Biochemist: We have a nanobody designed against a DUF302 domain-containing protein.

Target: MRMGSYMKKMIVLVSVENVSAAEKVIKKAKAQLGLDKGRRVLKKDNTRILFSSGIIQKSFENVEKLAKFKDYDMIIIPVYGENVKAYPKIHDIKIYVNNQLGFSVFICAVRPNPADKDVDDAVENIFDIVTANIGL

Starting nanobody: DVQLVESGGGLVQPGGSLRLSCAASGDIFRHYHNGWYRQAPGKQRELVATILRSGNPIYADSVKGRFTISRDNAKNTVYLQMNSLRPEDTAVYYCNAHEHKPPFNFNRYWGQGTLVTVSS

A model of the two together, with the target as the first chain:
Amino acid sequence: MRMGSYMKKMIVLVSVENVSAAEKVIKKAKAQLGLDKGRRVLKKDNTRILFSSGIIQKSFENVEKLAKFKDYDMIIIPVYGENVKAYPKIHDIKIYVNNQLGFSVFICAVRPNPADKDVDDAVENIFDIVTANIGL
Amino acid sequence: DVQLVESGGGLVQPGGSLRLSCAASGDIFRHYHNGWYRQAPGKQRELVATILRSGNPIYADSVKGRFTISRDNAKNTVYLQMNSLRPEDTAVYYCNAHEHKPPFNFNRYWGQGTLVTVSS
């Protein structure tokens, strides 16, 4: 009971411009963390971490639908940034998950048309945030 | 073993600035990632900023654009420059060093904390 007692829960919004970038980053991050193909939830040391490959704006019609994730300690989920015409807007997503669901928000941006290094950098950021906070 | 000592906290008016330092013993930066956490009275501890071995920083959205994490490897020191401070930034700030070893083995070290108070 370490994470939920002392640490504020966290959401990492992986800001992407297309589905391919989202899929590459989430797939590699899950692989580095040892999460089997097809699994979405990592449980380690009383920490529950959701990895979603579905971009928020493609999966949810409004921000209130994100409430179904409120009981995770950490969420890693892709989102369209402001350069993509999609709804809900990343600004509204940040406000909702912080104010209504109680998540600290972190944004990991992936440039358009990412090279392998850009994907690897995003994956390293996700890996470091996750491993630094598991079991706190 | 790694020892971390934070300094630079104090009382400051809203809109002011402070620079926190975290001096480390030993050869911390070869194998470690560094972060700043904060905890206000009655609140959960939260990650504020982290800096990777590569030098890439990540910030909580609540401090982005106002706070800057940096590292001086030659001095074995991590900094948090805090600008445009708000009453909501009032907390004890903790420096952290984290060595992750695949898959999930790690060493974690914390400093004792430095108090930042933002008040009129």

How does it sit?

Structural biologist: The structures and binding changes all come from predictions of each mutant's interface, not from measurement. Numbering runs sequentially along each chain, without an antibody scheme. The binder's framework lies against target residues Y6 to K8 and the strand around V105, while its CDRs cover the target's helix from E124 to N133 and the loop beyond.

Biochemist: Binder H98, in CDR3, rests on target A132. Does H98L gain or lose affinity?

Structural biologist: It is predicted to lose affinity. Leucine still meets A132, while binder F104 loses target I134. The local contacts don't explain the drop.

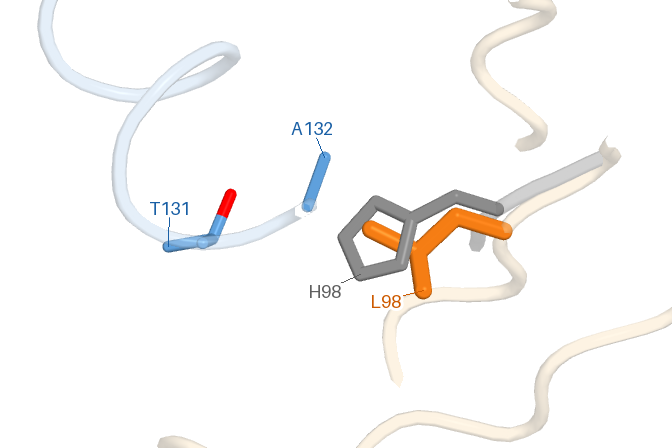
H98L beside target T131 and A132, with the old side chain gray, the new one orange and the target blue. In every panel, a dashed line is a polar contact in that particular model; the text follows the consensus of the predictions, so the two can differ.

Biochemist: In CDR3, F104 touches target L33, L42, K44 and I134. Binder R108 hydrogen-bonds to the target backbone at T131, A132 and I134, and leans on L136. Would F104Y with R108G mature affinity?

Structural biologist: No, predicted affinity erodes sharply, and no reliable pose emerges. Either mutation could be responsible.

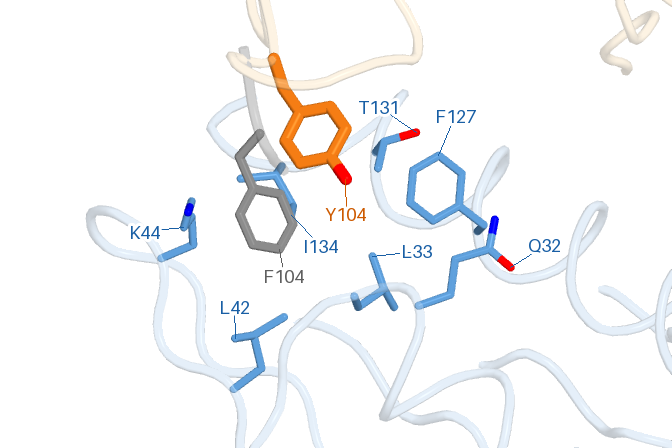
F104Y with target L33, L42, K44 and I134.

Biochemist: Is binding diminished by R108E alone, which reverses the charge facing that backbone?

Structural biologist: Yes, greatly in the prediction, with no dependable placement. Backbone carbonyls at a helix end favor hydrogen-bond donors and positive charge, so glutamate probably suits them poorly.

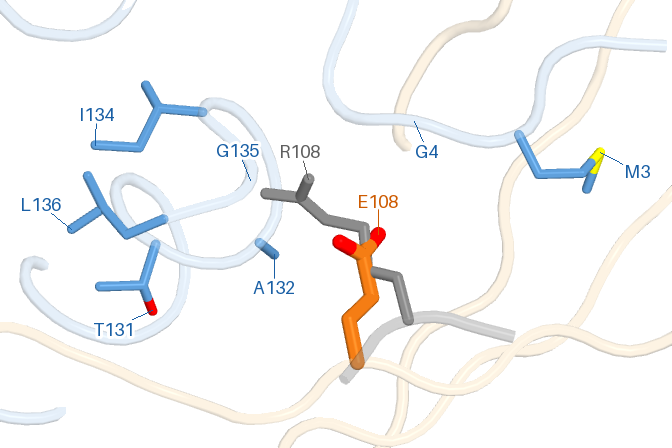
R108E with target T131, A132, I134 and L136.

Biochemist: Binder P103 grazes target F127. Is P103N with R108D worth pursuing?

Structural biologist: No, it is predicted to bind far worse, and its pose is uncertain. Aspartate likely shares glutamate's problem, though P103N's part can't be separated.

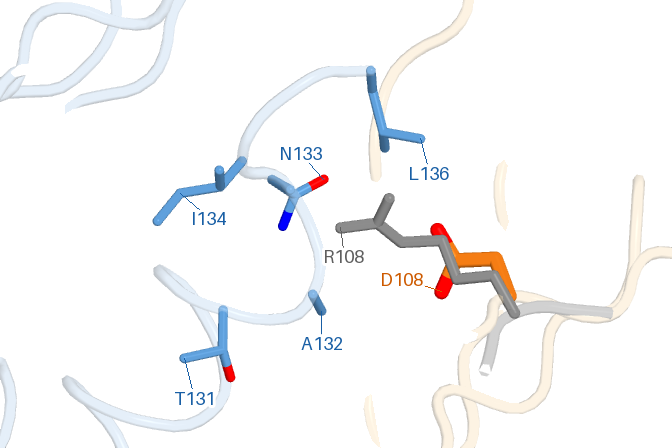
R108D laid onto the parent's pose, near target T131, A132 and I134.

Biochemist: H98V changes the contact with target A132, and F106L changes a CDR3 residue with no steady partner. Together, is binding increased, decreased or unchanged?

Structural biologist: About unchanged, as modelled. V98 only brushes A132, L106 reaches target T131, and binder L52 loses target E124. Small gains and losses may cancel.

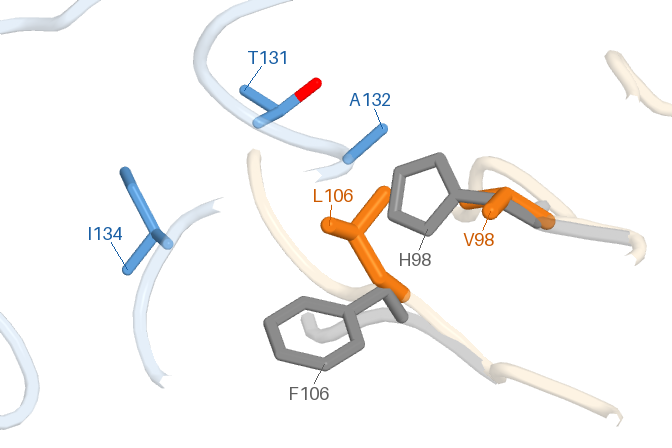
H98V and F106L with target T131, A132 and I134.

Biochemist: I58 in CDR2 sits on target N125 and I129, and H100 in CDR3 on target F127. Would I58Q with H100Y loosen the hold?

Structural biologist: Yes, the predicted hold loosens greatly. Q58 hydrogen-bonds to N125 but leaves I129, Y100 keeps F127 and adds target T131, and binder F104 loses target I134. The lost nonpolar contacts may matter, but neither mutation is isolated.

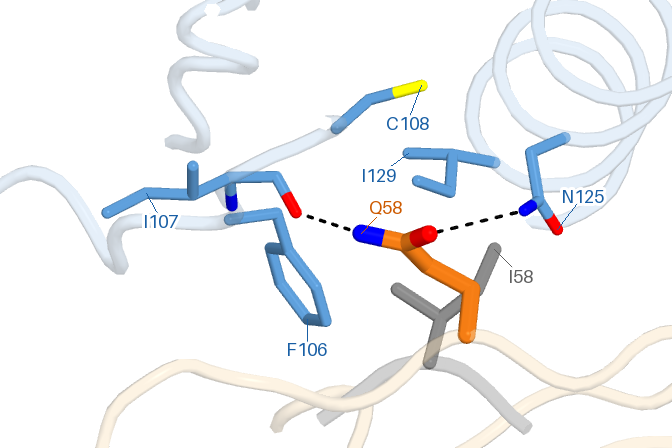
I58Q with target F106, N125 and I129.

Biochemist: F104N and R108V replace the binder's ring near target L33 and its backbone-binding arginine. Is affinity gained or lost?

Structural biologist: Much is predicted to be lost, and no trustworthy pose remains. Valine's side chain can't donate hydrogen bonds, a plausible cause, though the pair leaves that open.

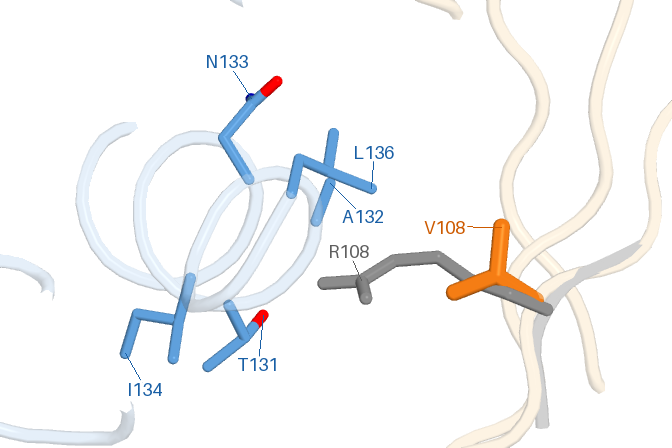
R108V laid onto the parent's pose, near target T131, A132 and I134.

Biochemist: Y59 in CDR2 skims target V105 and F106. Would Y59M, with H98N opposite target A132, count as affinity-maturing?

Structural biologist: No, computed affinity stays about flat. M59 skims target F106 and N98 grazes A132, while binder L52 and F104 lose target E124 and I134, respectively. Losing that I134 contact therefore seems a poor explanation for H98L.

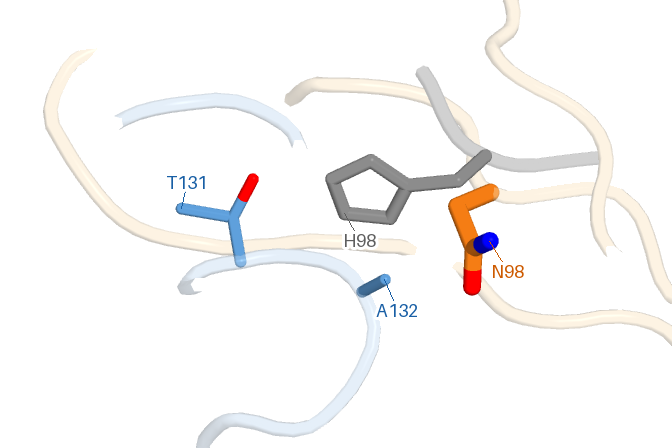
H98N with target T131 and A132.

Biochemist: Does R108G by itself, at the end of the target helix, diminish binding?

Structural biologist: Yes, predicted binding falls steeply, without a convincing pose. No negative charge is introduced, so losing the arginine appears to be enough.

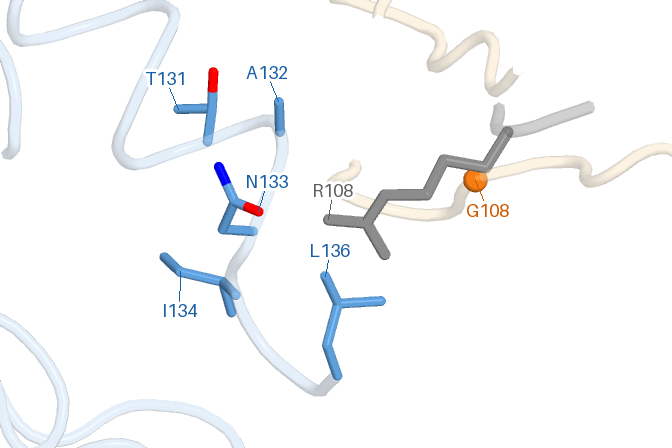
R108G with target T131, A132, I134 and L136.

Biochemist: H33 in CDR1 hydrogen-bonds to target D128. Is H33R with R108N worth pursuing?

Structural biologist: No, modelled binding is far worse, and the binder can't be placed reliably. Losing R108 could account for that, so H33R remains unjudged.

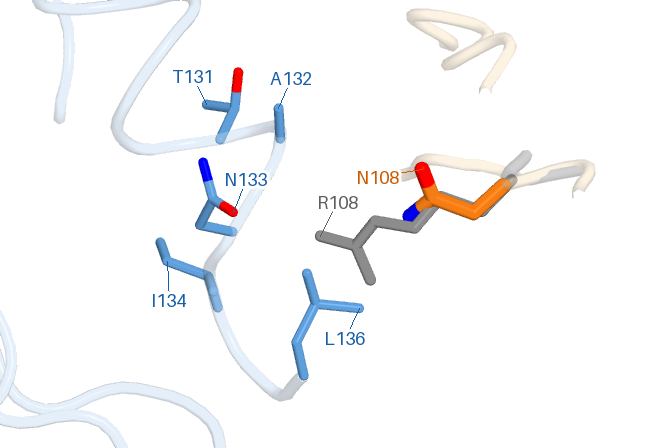
R108N laid onto the parent's pose, near target T131, A132 and I134.

Biochemist: How would you classify I58T, where isoleucine lies against target N125 and I129?

Structural biologist: Predicted binding is increased, and this becomes the parent sequence. Threonine hydrogen-bonds to N125 and still touches I129, although binder L52 loses N125. Its hydroxyl and methyl probably suit this mixed polar and nonpolar patch, whereas glutamine engages only N125.

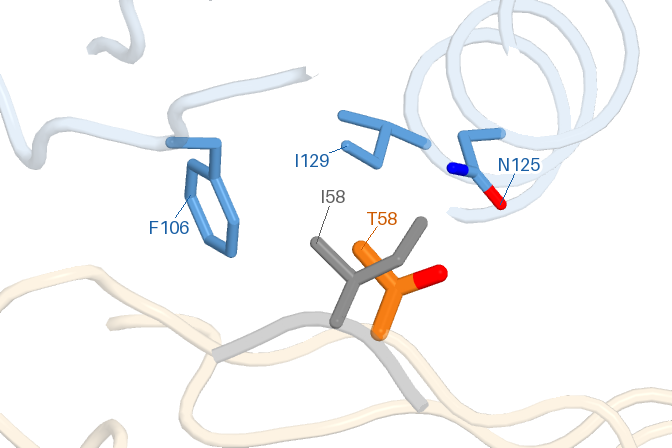
I58T with target F106, N125 and I129.

Biochemist: In this parent, binder Y59 grazes target F106, and binder F104 touches target L33, K44 and I134. Would Y59H with F104N loosen the hold?

Structural biologist: No, it is expected to tighten, and both mutations join I58T in the parent sequence. H59 still grazes its partner, and N104 keeps only K44. Binder H100 gains target T131, and binder F106 gains K44. CDR3 may settle better, but neither mutation can take sole credit. This also points to R108V as the trouble in the earlier F104N mutant.

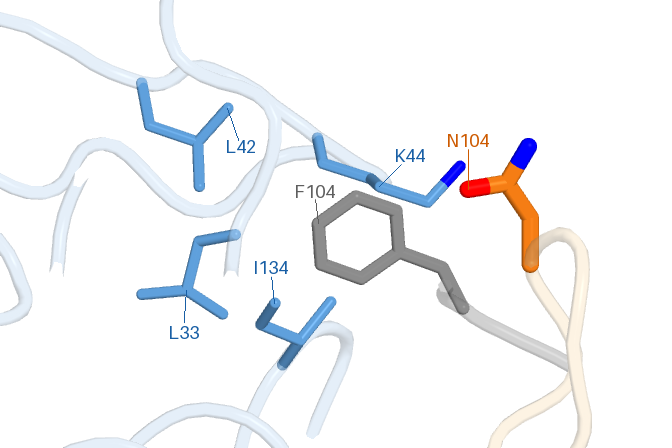
F104N with target L33, L42, K44 and I134.

Biochemist: Binder H100 now touches target F127 and T131, and R108 retains its backbone bonds. Does H100L with R108V gain or lose affinity?

Structural biologist: It loses heavily in the prediction. L100 keeps only T131, and V108 only target L136. Binder H33 picks up target T131 and A132, but H98 loses target D128 and N104 loses target K44. The missing backbone bonds are again the likeliest cause.

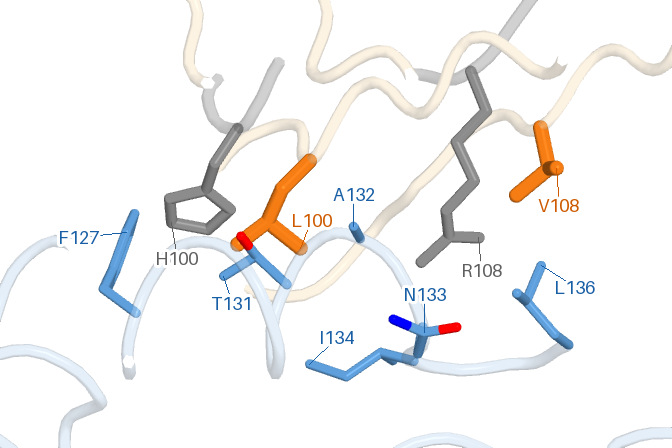
R108V and H100L with target F127, T131, A132 and L136.

Biochemist: L52 in CDR2 lies on target E124 and D128, and binder N104 on target K44. Would L52I with N104H mature affinity?

Structural biologist: No, computed affinity erodes. I52 keeps both partners, but H104 has no stable one. Binder L47 gains target I129, and T50 bonds to D128, while H98 sits less closely against D128. Losing K44 may contribute, but the contacts don't settle it.

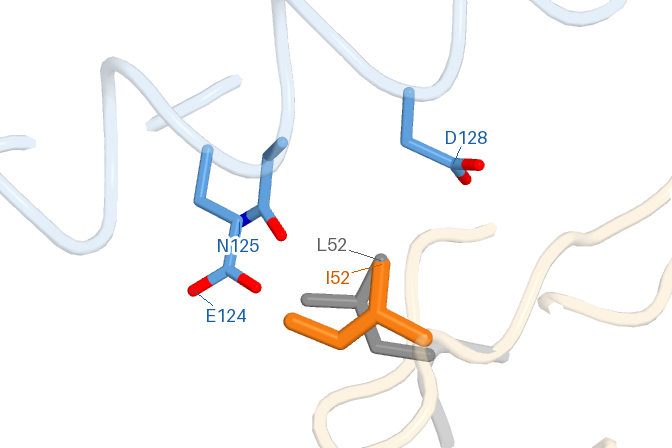
L52I with target E124, N125 and D128.

Biochemist: Is binding diminished when the same L52I comes with R108W, replacing the arginine at the helix end?

Structural biologist: Yes, severely, by prediction. I52 keeps its contacts, and H98 again eases off target D128. W108 touches target A132 and bonds to its backbone, but gives up T131, I134 and L136. Its lone NH presumably can't match arginine's spread of donors.

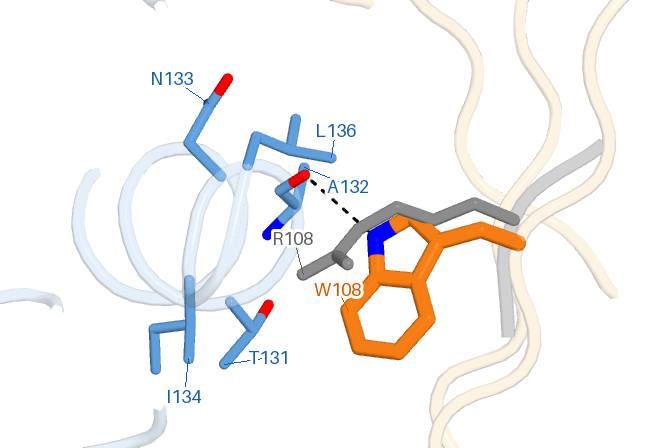
R108W with target T131, A132, I134 and L136.

Biochemist: Binder F106 now nestles against target K44, T131 and I134. Is F106I worth pursuing?

Structural biologist: Not for binding, which is predicted to stay about the same. I106 keeps only T131, which binder H100 loses. The ring's extra contacts seem dispensable.

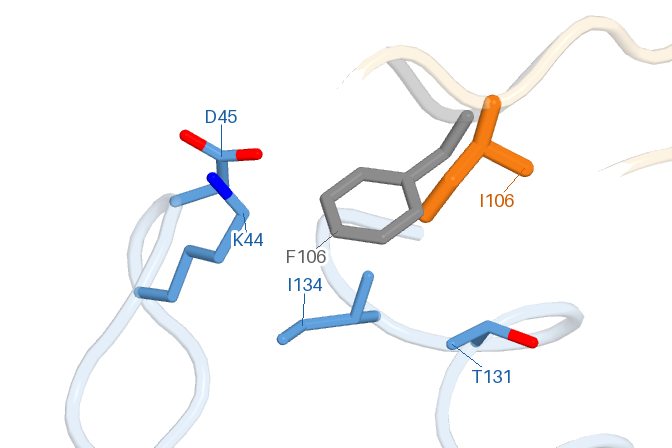
F106I with target K44, T131 and I134.

Biochemist: Classify R108I, which puts a branched hydrocarbon where arginine bonds to the target backbone.

Structural biologist: Greatly decreased binding, as modelled. I108 merely touches target A132. Binder H98 gains a bond to target T131, but H100 loses T131, and binder N104 and F106 lose target K44. Nonpolar bulk apparently can't replace the backbone bonds.

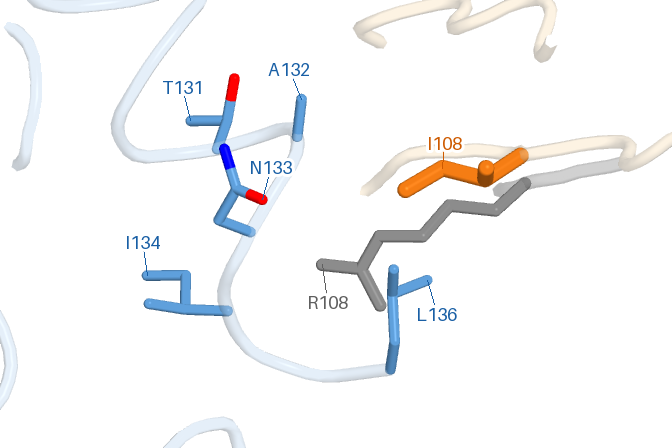
R108I with target T131, A132, I134 and L136.

Biochemist: T50 in CDR2 just reaches target D128 and I129. Would T50N loosen the hold?

Structural biologist: No, the predicted hold is essentially unchanged, so the parent sequence stays. N50 hydrogen-bonds to D128, and both it and binder T58 settle against I129, while N104 loses target K44. The new bond may only repay the cost of shedding water.

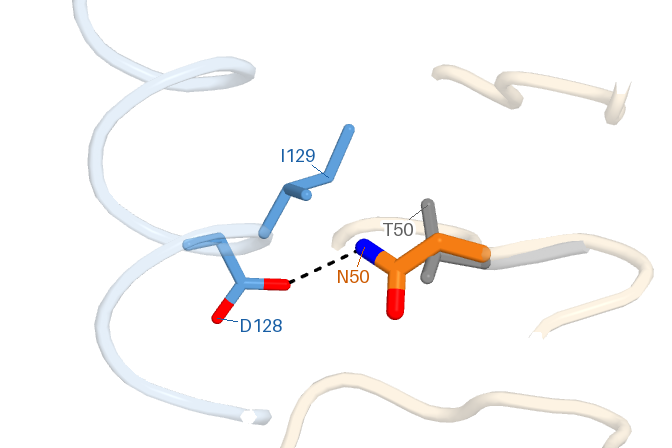
T50N with target D128 and I129.

Biochemist: Which design comes out best overall?

Structural biologist: The one carrying I58T, Y59H and F104N. It is predicted to bind far better than the start, with a confidently modelled interface.

Final nanobody: DVQLVESGGGLVQPGGSLRLSCAASGDIFRHYHNGWYRQAPGKQRELVATILRSGNPTHADSVKGRFTISRDNAKNTVYLQMNSLRPEDTAVYYCNAHEHKPPNNFNRYWGQGTLVTVSS

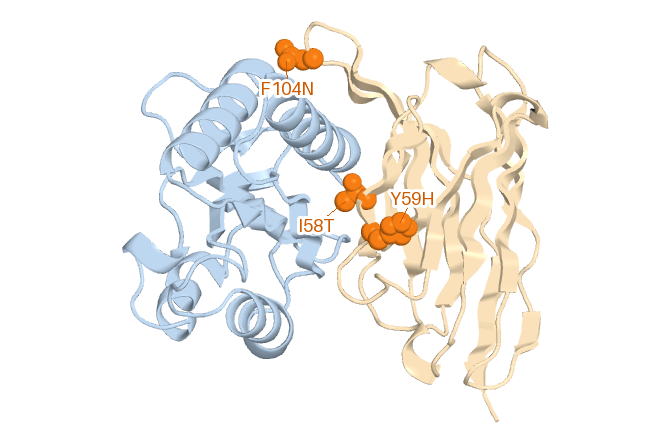
The final complex, with the target pale blue, the binder pale orange, and the I58T, Y59H and F104N side chains as orange spheres.

Biochemist: What does this target want from a binder?

Structural biologist: Above all, the predictions favor arginine at binder position 108, bonding to the target backbone at T131, A132 and I134. Along that helix they favor a small polar threonine at 58, near target N125 and I129, and the best design keeps histidines at 33, 98 and 100, facing target F127, D128, T131 and A132. Binder H59 and N104 are favored as a pair, while position 106 tolerates a smaller nonpolar side chain.

The framework contacts are untested by mutation but persist in the models. Binder Y37 bonds to target N133, Q44 and R45 hold the target backbone from Y6 to K8, and E46 bonds to target S104. Binder L47 and A60 cover target F106, D61 forms a salt bridge with target K94, and W110 meets target L136.

The predictions argue against H98L, the pairs I58Q with H100Y and L52I with N104H, and especially every tested replacement for R108, whether acidic, tiny, polar, aliphatic or aromatic.